The target here is an ArsR family transcriptional regulator from Candidatus Bathyarchaeota archaeon, a member of a family of DNA-binding proteins that often switch genes in response to metals. The binder is a nanobody, a single antibody domain that meets its target through loops called CDRs. Every structure and every verdict on binding below is computed from models; none of it has been measured.

Target sequence: MTGACMSQNILLKVKLFSAFAHPVRLRILEELKKKEMCVSELVGSIKNVSQSQVSNHLICLRDCGLVSSRREWRRVYYRLADPKVGELLEVADELLPKVSERVGKCVDIEKGRRVDV

Starting nanobody: QVQLVESGGGLVQPGGSLRLSCAASGFGLSKSALGWFRQDPGKEREFVAALRWSDGSTAYADSVKGRFTISRDNAKNTLYLQMNNPKPEDTAVYYCARGLTEYLSDSRTAYYYWGQGTQVTVSS

This is the structural model for those sequences.
């Protein structure tokens, strides 16, 4: 029981961080820190993304519990499911100045190649 | 932990004054907008005033302009609402609210953290 709980926590944390690890999903989450938004508002704010791309990423984020949605008439509005999602983004922003050069050159261990940023 | 604790509510006479306080704690306060909302039973929370913590910029609902003043004390991490010349229609539960950005908004959906509320009653 206790060992299975610890193993499950690590795997769940991996899945949680993986849900953040996409440029469009990060941009969506940053916009939703400001206020609740529908798909068309997000498309207008992010630039250079299609409505279908934003919709698909929102489904992913909602399925992972990072955003929630509500229907109002003909529109669906999204917001961060928990303010701790926004707090994680802020902590990342505070860390980035300390590590940005090294992160830009780091190797993707799973792929064995350097990940350019 | 982000926490917001309101105090200072109570009974006030029309034409008097009352000062609400909100003790704000936790991560990221200097990069936030904070505000006051109020609520009658069965209604949605109504915007009263907001303040950007970093520079003290403010916004007010038209219904309270000239009567209420929002302010902060950086040393005490405390947000205030000075309620001058209150009217019976100002009777409500007042909530302190905090956003995740510096964006000053009159929409409740821009605010992710909320206090428990403090009752203000303006006698008629």
């Amino acid at each position: 029981m206790t060992g299975a709980c610890m193993s499950q926590n690590i795997l769940l944390k991996v899945k949680l961080f993986s849900a953040f690890a996409h440029p469009v999903r990060l941009r969506i989450l940053e916009e939703l820190k400001k206020k609740e938004m529908c798909v068309s508002e997000l498309v207008g704010s992010i630039k250079n993304v299609s409505q279908s791309q934003v919709s698909n990423h929102l489904i992913c984020l909602r399925d992972c519990g990072l955003v929630s949605s509500r229907r109002e008439w003909r529109r669906v509005y999204y917001r961060l499911a928990d303010p701790k999602v926004g707090e994680l983004l802020e902590v990342a922003d505070e860390l980035l100045p300390k590590v940005s050069e090294r992160v830009g050159k780091c190797v993707d261990i799973e792929k064995g190649r350097r990940v350019d940023v | 932990q982000v926490q917001l604790v309101e105090s200072g509510g109570g009974l006030v006479q029309p034409g008097g004054s009352l000062r609400l306080s909100c003790a704000a704690s936790g991560f990221g306060l200097s990069k936030s907008a904070l505000g006051w909302f109020r609520q009658d039973p069965g209604k949605e929370r109504e915007f009263v005033a907001a303040l950007r913590w970093s520079d003290g910029s403010t916004a007010y609902a038209d219904s309270v302009k000239g009567r209420f003043t929002i302010s902060r004390d950086n040393a005490k991490n405390t947000l205030y609402l000075q309620m001058n010349n209150p009217k019976p229609e100002d009777t409500a539960v007042y909530y302190c609210a905090r956003g995740l950005t510096e964006y000053l908004s009159d929409s409740r959906t821009a605010y992710y953290y909320w206090g428990q509320g403090t009752q203000v009653t303006v006698s008629s």

Residues are numbered sequentially along each chain as shown, not by an antibody scheme. The starting design sits with its long CDR3 loop over a patch of the target that mixes charge and grease. On one side are the target's Lys33, Lys34, Lys35 and Glu36, at a helix end and the loop after it. In the middle are Arg79 and Leu80 on a strand, and beyond them a helix carries Pro83, Gly86, Glu87, Glu90, Val91 and Glu94.

The binder's Tyr112 sits centrally, hydrogen-bonding to the backbone of target Leu32 and Leu80 while resting against Lys33, Arg79, Leu80 and Pro83. Next door, Tyr113 touches Pro83 and hydrogen-bonds to Glu87. Leu100, Thr101, Thr109 and Ala110 fill in around the lysines and Glu36, and Phe27 from CDR1 leans on Glu90, Val91 and Glu94. Each round changes one or more binder residues in the working design, which is the best version so far.

The first round tries Tyr103Glu, in CDR3. The change is predicted to improve binding, and it is carried forward. Tyr103 makes only marginal contact with the target's Lys34; Glu103 settles properly against it. A plausible reason is charge: an acidic side chain suits a lysine-rich neighborhood better than a neutral ring does.

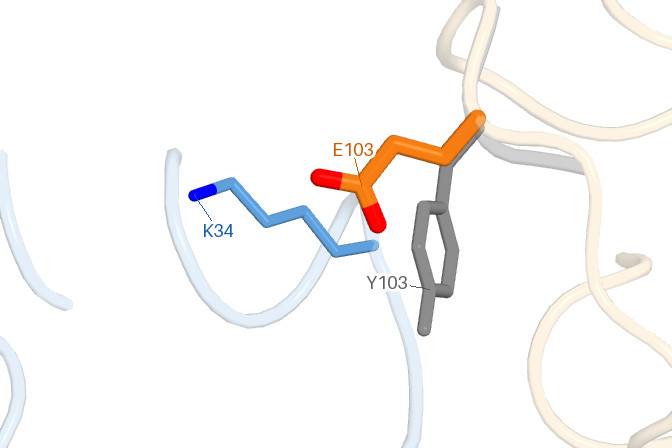
Close-up of Tyr103Glu beside the target's Lys34, with the old side chain gray, the new one orange and the target residue blue. Here and below, any dashes link polar atoms that lie close in one sampled model; the text counts only contacts that most of the models share.

The next round makes three changes together: Gly28Arg in CDR1, plus Gly99Ala and Ser107Asp in CDR3. With them installed, the nanobody is predicted to prove a superior binder, so all three join the working design. Gly28 has no side chain to offer and only grazes Glu90, whereas Arg28 forms a salt bridge with Glu94. Asp107 comes near Lys35, and Ala99 touches nothing on the target. Opposite charges probably help, but the round cannot divide the credit among the three.

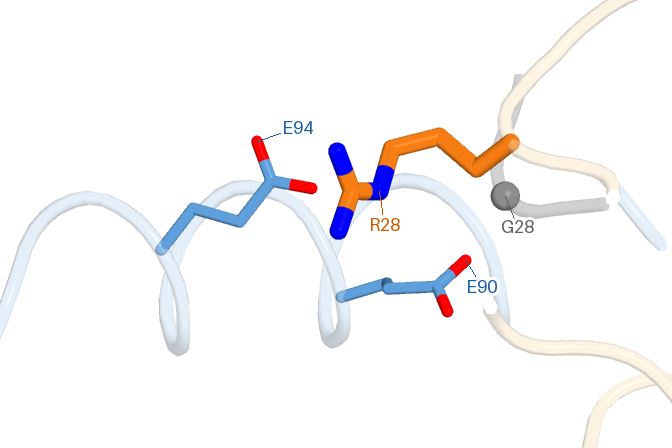
Close-up of Gly28Arg with the target's Glu90 and Glu94.

Now come Leu100Val, Thr109Val and Tyr113Trp, all in CDR3. Predicted classification of the triple mutant: strongly affinity-reducing. The working design stays as it was. There, Leu100 touches Lys33 and Pro83, Thr109 hydrogen-bonds to the backbone of Glu36, and Tyr113 pairs contact with Pro83 and a hydrogen bond to Glu87. The model finds no trustworthy placement for the variant, so its new contacts can't be read. Valine's inability to replace threonine's hydrogen bond may contribute, though the three changes can't be separated.

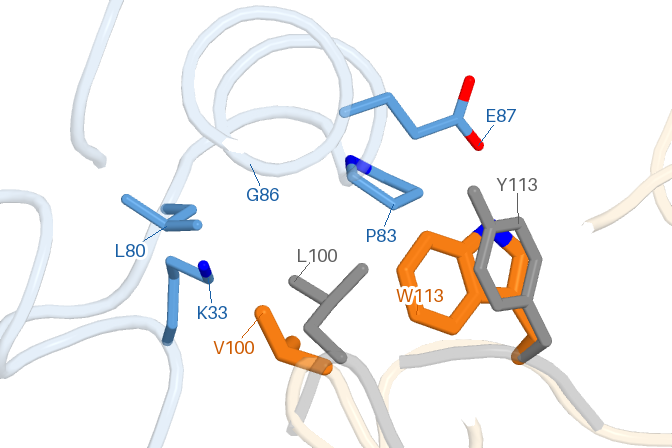
Close-up of Leu100Val and Tyr113Trp, laid onto the earlier design's pose, with the target's Lys33, Leu80, Pro83, Gly86 and Glu87.

Another triple follows: Phe27Val in CDR1 with Thr109Ala and Tyr113Met in CDR3. Together they are predicted to weaken binding severely, and none is kept. Phe27 now rests on Glu87 and Val91, while Thr109 and Tyr113 hold their hydrogen bonds to Glu36 and Glu87. Again the model offers no reliable pose. Two polar groups that bond to the target are replaced by side chains that would not do the same job, a likely part of the loss, but the blame stays shared.

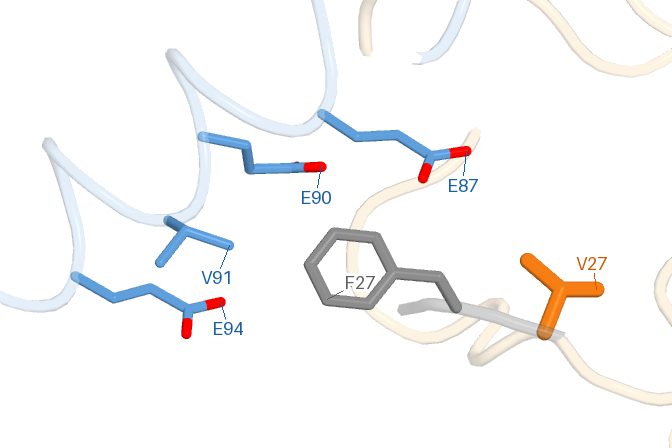
Close-up of Phe27Val, laid onto the earlier design's pose, with the target's Glu87, Glu90, Val91 and Glu94.

Asp107Gln, in CDR3, is tested alone. With glutamine installed, the nanobody is predicted to be an inferior binder, and Asp107 remains. Both side chains make only slight contact with Lys35, but the model also loses Thr109's hydrogen bond to the Glu36 backbone. The simplest inference is that glutamine, similar in polarity but uncharged, gives up a favorable attraction to the nearby lysines.

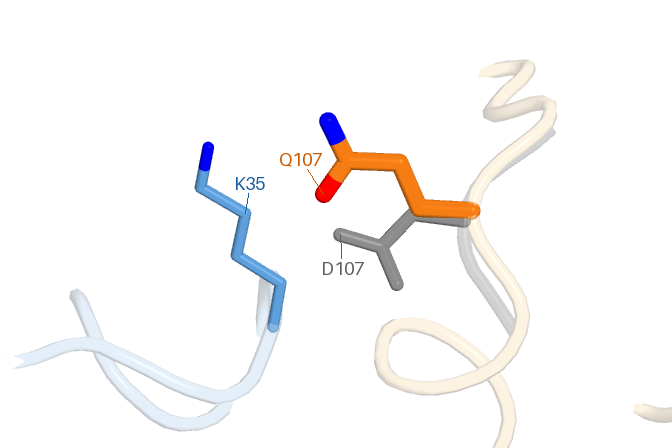
Close-up of Asp107Gln near the target's Lys35.

Next is Tyr112Asn, at the center of the CDR3 contact. Predicted classification: affinity-reducing, by a wide margin, so Tyr112 stays. The tyrosine hydrogen-bonds to the backbone of Leu32 and Leu80 and covers Arg79, Leu80 and Pro83. No dependable pose emerges with asparagine. It is polar, but much smaller and without a ring, so it probably cannot cover the same surface.

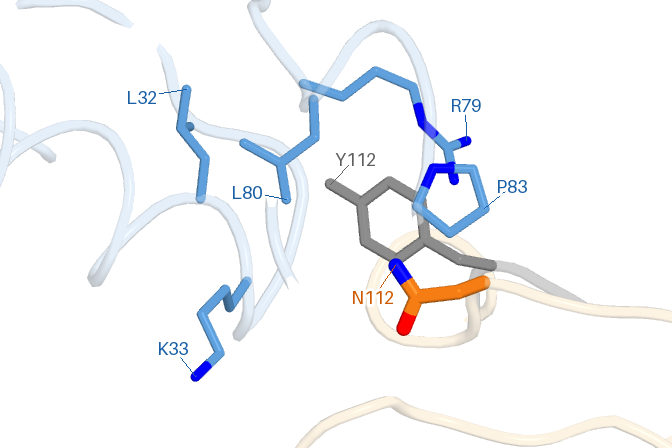
Close-up of Tyr112Asn, laid onto the earlier design's pose, with the target's Leu32, Lys33, Arg79, Leu80 and Pro83.

At the neighboring position, the change is Tyr113Asp. It is predicted to weaken binding, and the working design keeps its tyrosine. Asp113 still reaches Pro83, but it trades a hydrogen bond with Glu87 for a negative charge facing another negative charge. The binder's Arg98 gains a salt bridge to Glu87, which evidently doesn't make up the difference in the prediction. Repulsion is the likely problem here.

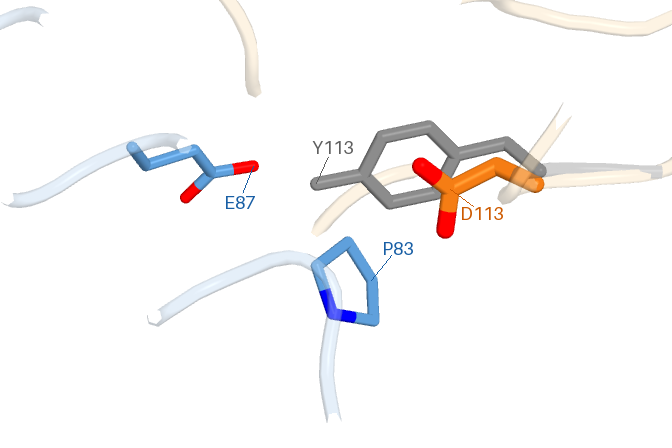
Close-up of Tyr113Asp with the target's Pro83 and Glu87.

Thr101His changes a CDR3 residue that sits against Lys33 and Lys34. With histidine installed, the nanobody is expected to prove an inferior binder, and the threonine stays. Histidine keeps both lysine contacts, and Arg98 even gains salt bridges to Glu87 and Glu90, while Phe27 lets go of Glu87 and Val91. The contact list doesn't clearly explain the drop, and it is a useful warning that more salt bridges need not mean a better prediction.

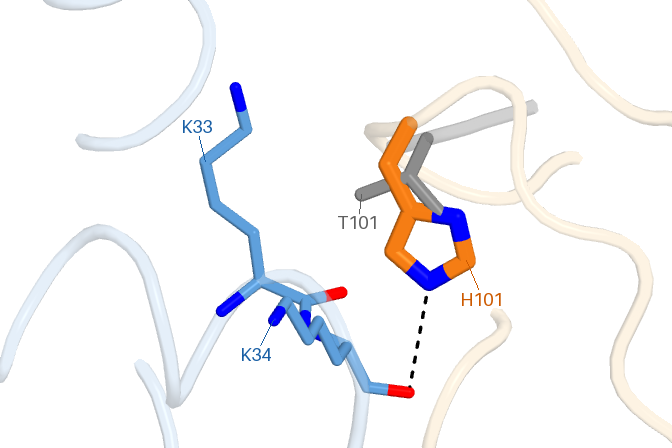
Close-up of Thr101His with the target's Lys33 and Lys34.

In CDR1, Phe27Tyr adds a single hydroxyl to the ring. Predicted classification: affinity-neutral. With no gain, the change isn't carried forward. Phe27 rests on Glu87 and Val91; Tyr27 only skims them. That the contact can thin without visible cost suggests it contributes little in this model.

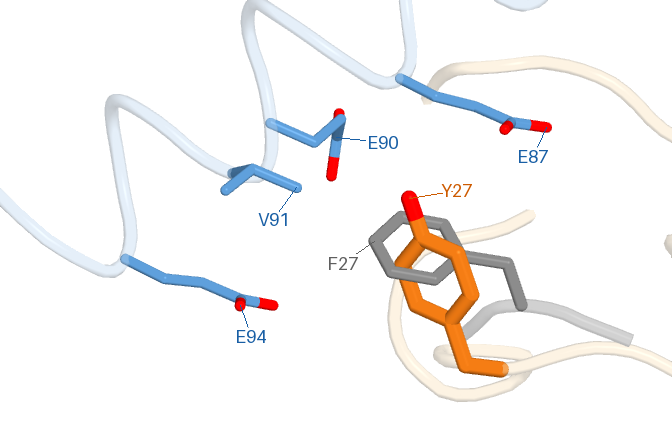
Close-up of Phe27Tyr with the target's Glu87, Glu90, Val91 and Glu94.

Three changes arrive together again: Arg28His in CDR1, with Thr101Glu and Glu103Tyr in CDR3. The set is predicted to weaken binding drastically, and the working design is untouched. It would remove Arg28, with its salt bridge to Glu94, and restore the original tyrosine in place of Glu103, which sits against Lys34. The variant has no trustworthy pose. Losing well-matched charges at 28 and 103 may matter, but the round doesn't show which change does the harm.

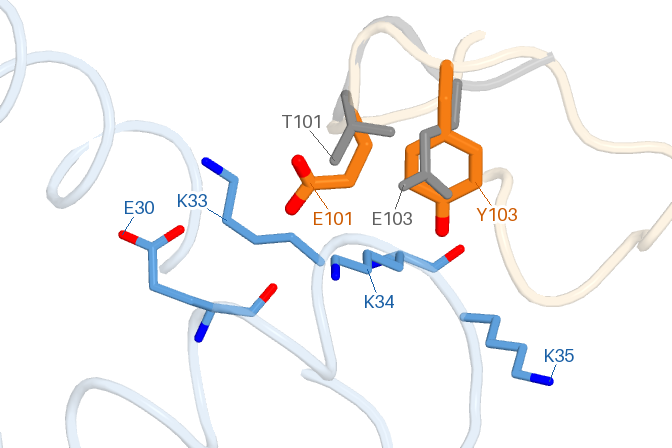
Close-up of Thr101Glu and Glu103Tyr, laid onto the earlier design's pose, with the target's Glu30, Lys33, Lys34 and Lys35.

The next set combines Phe27Tyr with Leu100Ile and Ala110His in CDR3. With all three installed, the nanobody is predicted to be an equivalent binder, so the working design stands. Ile100 shifts from Lys33 and Pro83 to Pro83, Gly86 and Glu87. His110 swaps Ala110's contact with Lys35 for one with Lys34, including a hydrogen bond to its backbone. Meanwhile Arg28 loses its packing against Glu94 and Thr101 its contact with Lys34. Gains and losses may simply offset each other.

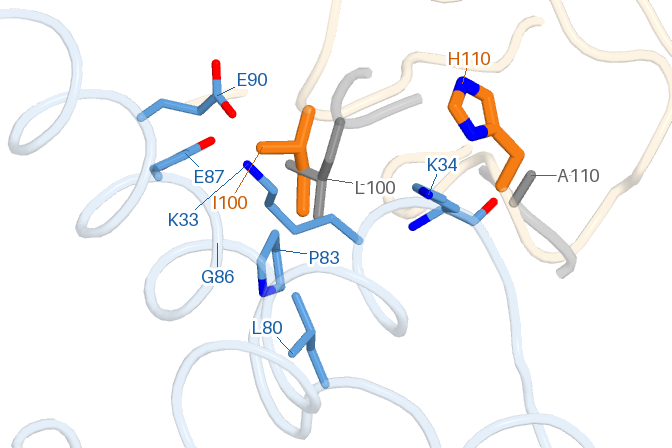
Close-up of Leu100Ile and Ala110His with the target's Lys33, Lys34, Leu80, Pro83, Gly86, Glu87 and Glu90.

Tyr112Trp returns to the central position with a larger ring. Predicted classification: strongly affinity-reducing, and Tyr112 stays. This variant is informative because Trp112 still lies against Arg79, Leu80 and Pro83. What disappears is the pair of hydrogen bonds to the backbone of Leu32 and Leu80. The inference is that an aromatic surface alone isn't enough here.

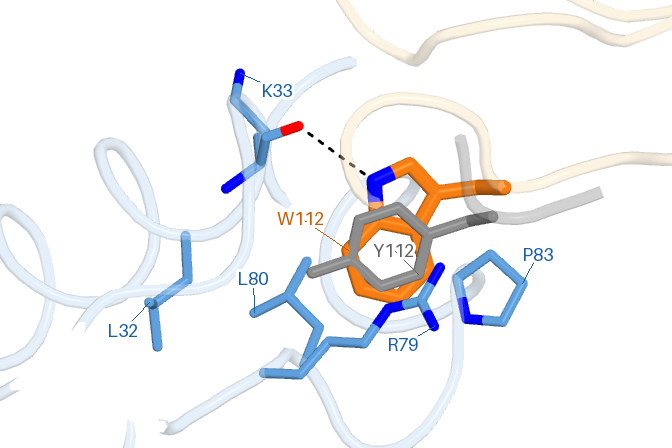
Close-up of Tyr112Trp with the target's Leu32, Lys33, Arg79, Leu80 and Pro83.

Tyr113Lys puts a positive charge where tyrosine meets Pro83 and Glu87. It is predicted to weaken binding badly, and it is dropped. On paper, lysine could attract Glu87, yet the model gives no reliable pose. Lysine lacks the aromatic ring that tyrosine sets against Pro83, which may be why charge attraction doesn't rescue it.

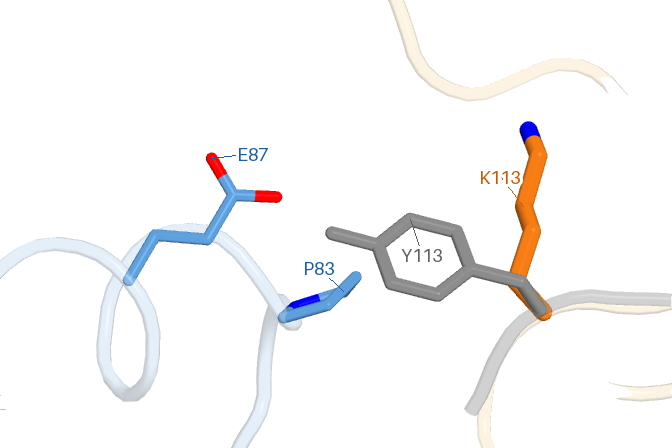
Close-up of Tyr113Lys, laid onto the earlier design's pose, with the target's Pro83 and Glu87.

Asp107Ser restores the starting residue at 107. With serine back, the nanobody is predicted to prove an inferior binder, so Asp107 remains. Serine has no steady contact with the target, and Phe27 and Arg28 also lose contacts on the far helix. As with glutamine, the missing negative charge near Lys35 is the likeliest common thread.

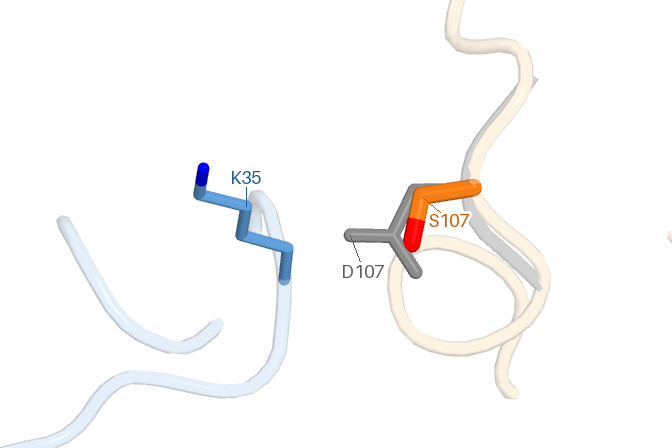
Close-up of Asp107Ser near the target's Lys35.

Phe27Pro replaces the CDR1 aromatic with a compact, rigid residue. Predicted classification: affinity-enhancing, and proline enters the working design. Pro27 has no steady contact with the target, and Leu100 loses its touch on Pro83. The contacts therefore don't explain the gain; they show only that Phe27's contacts are dispensable in the model.

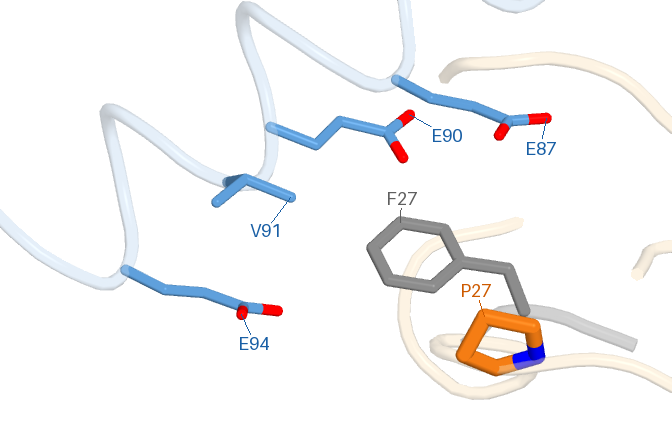
Close-up of Phe27Pro with the target's Glu87, Glu90, Val91 and Glu94.

That was the last round. The overall best carries Phe27Pro, Gly28Arg, Gly99Ala, Tyr103Glu and Ser107Asp, and is predicted to bind far better than the start, with moderate confidence in its modelled interface.

Final design: QVQLVESGGGLVQPGGSLRLSCAASGPRLSKSALGWFRQDPGKEREFVAALRWSDGSTAYADSVKGRFTISRDNAKNTLYLQMNNPKPEDTAVYYCARALTEELSDDRTAYYYWGQGTQVTVSS

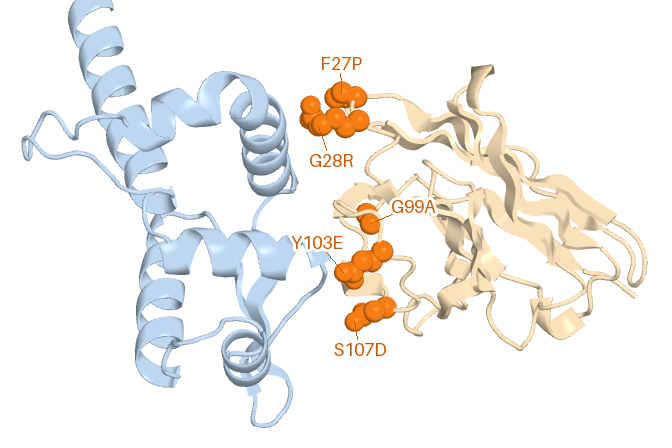
The whole final complex, with the target pale blue, the binder pale orange and the side chains that differ from the start shown as orange spheres.

What does this target want from a binder? The predictions favor tyrosine at 112 above all: an aromatic side chain that also hydrogen-bonds to the backbone of Leu32 and Leu80. Asparagine and tryptophan each fail there. They also favor tyrosine at 113, against Pro83 and bonded to Glu87; aspartate and lysine both do worse alone, and tryptophan and methionine appear only in failed sets.

Around the target's lysines, acidic side chains look useful. Asp107 beats both glutamine and serine, and Glu103 helps on its own, although its contact with Lys34 is not among those in the final model. Across the way, Arg28 suits the acidic helix, bridging Glu90 and Glu94 in the final design, but its benefit was never isolated.

Thr101 is better left alone than changed to histidine. Thr109, bonded to the Glu36 backbone, looks worth keeping, though its replacements were tested only in company. Positions 100 and 110 seem more forgiving, since isoleucine and histidine were tolerated there together. At 27, an aromatic isn't needed, and proline is preferred for reasons the contacts don't reveal.

The things to avoid are acid facing Glu87, loss of the hydrogen bonds at 112, and positive charge crowding the target's basic residues: in the final model, the binder's Arg108 lies close to the target's Arg70, a possible weak spot that no round tested.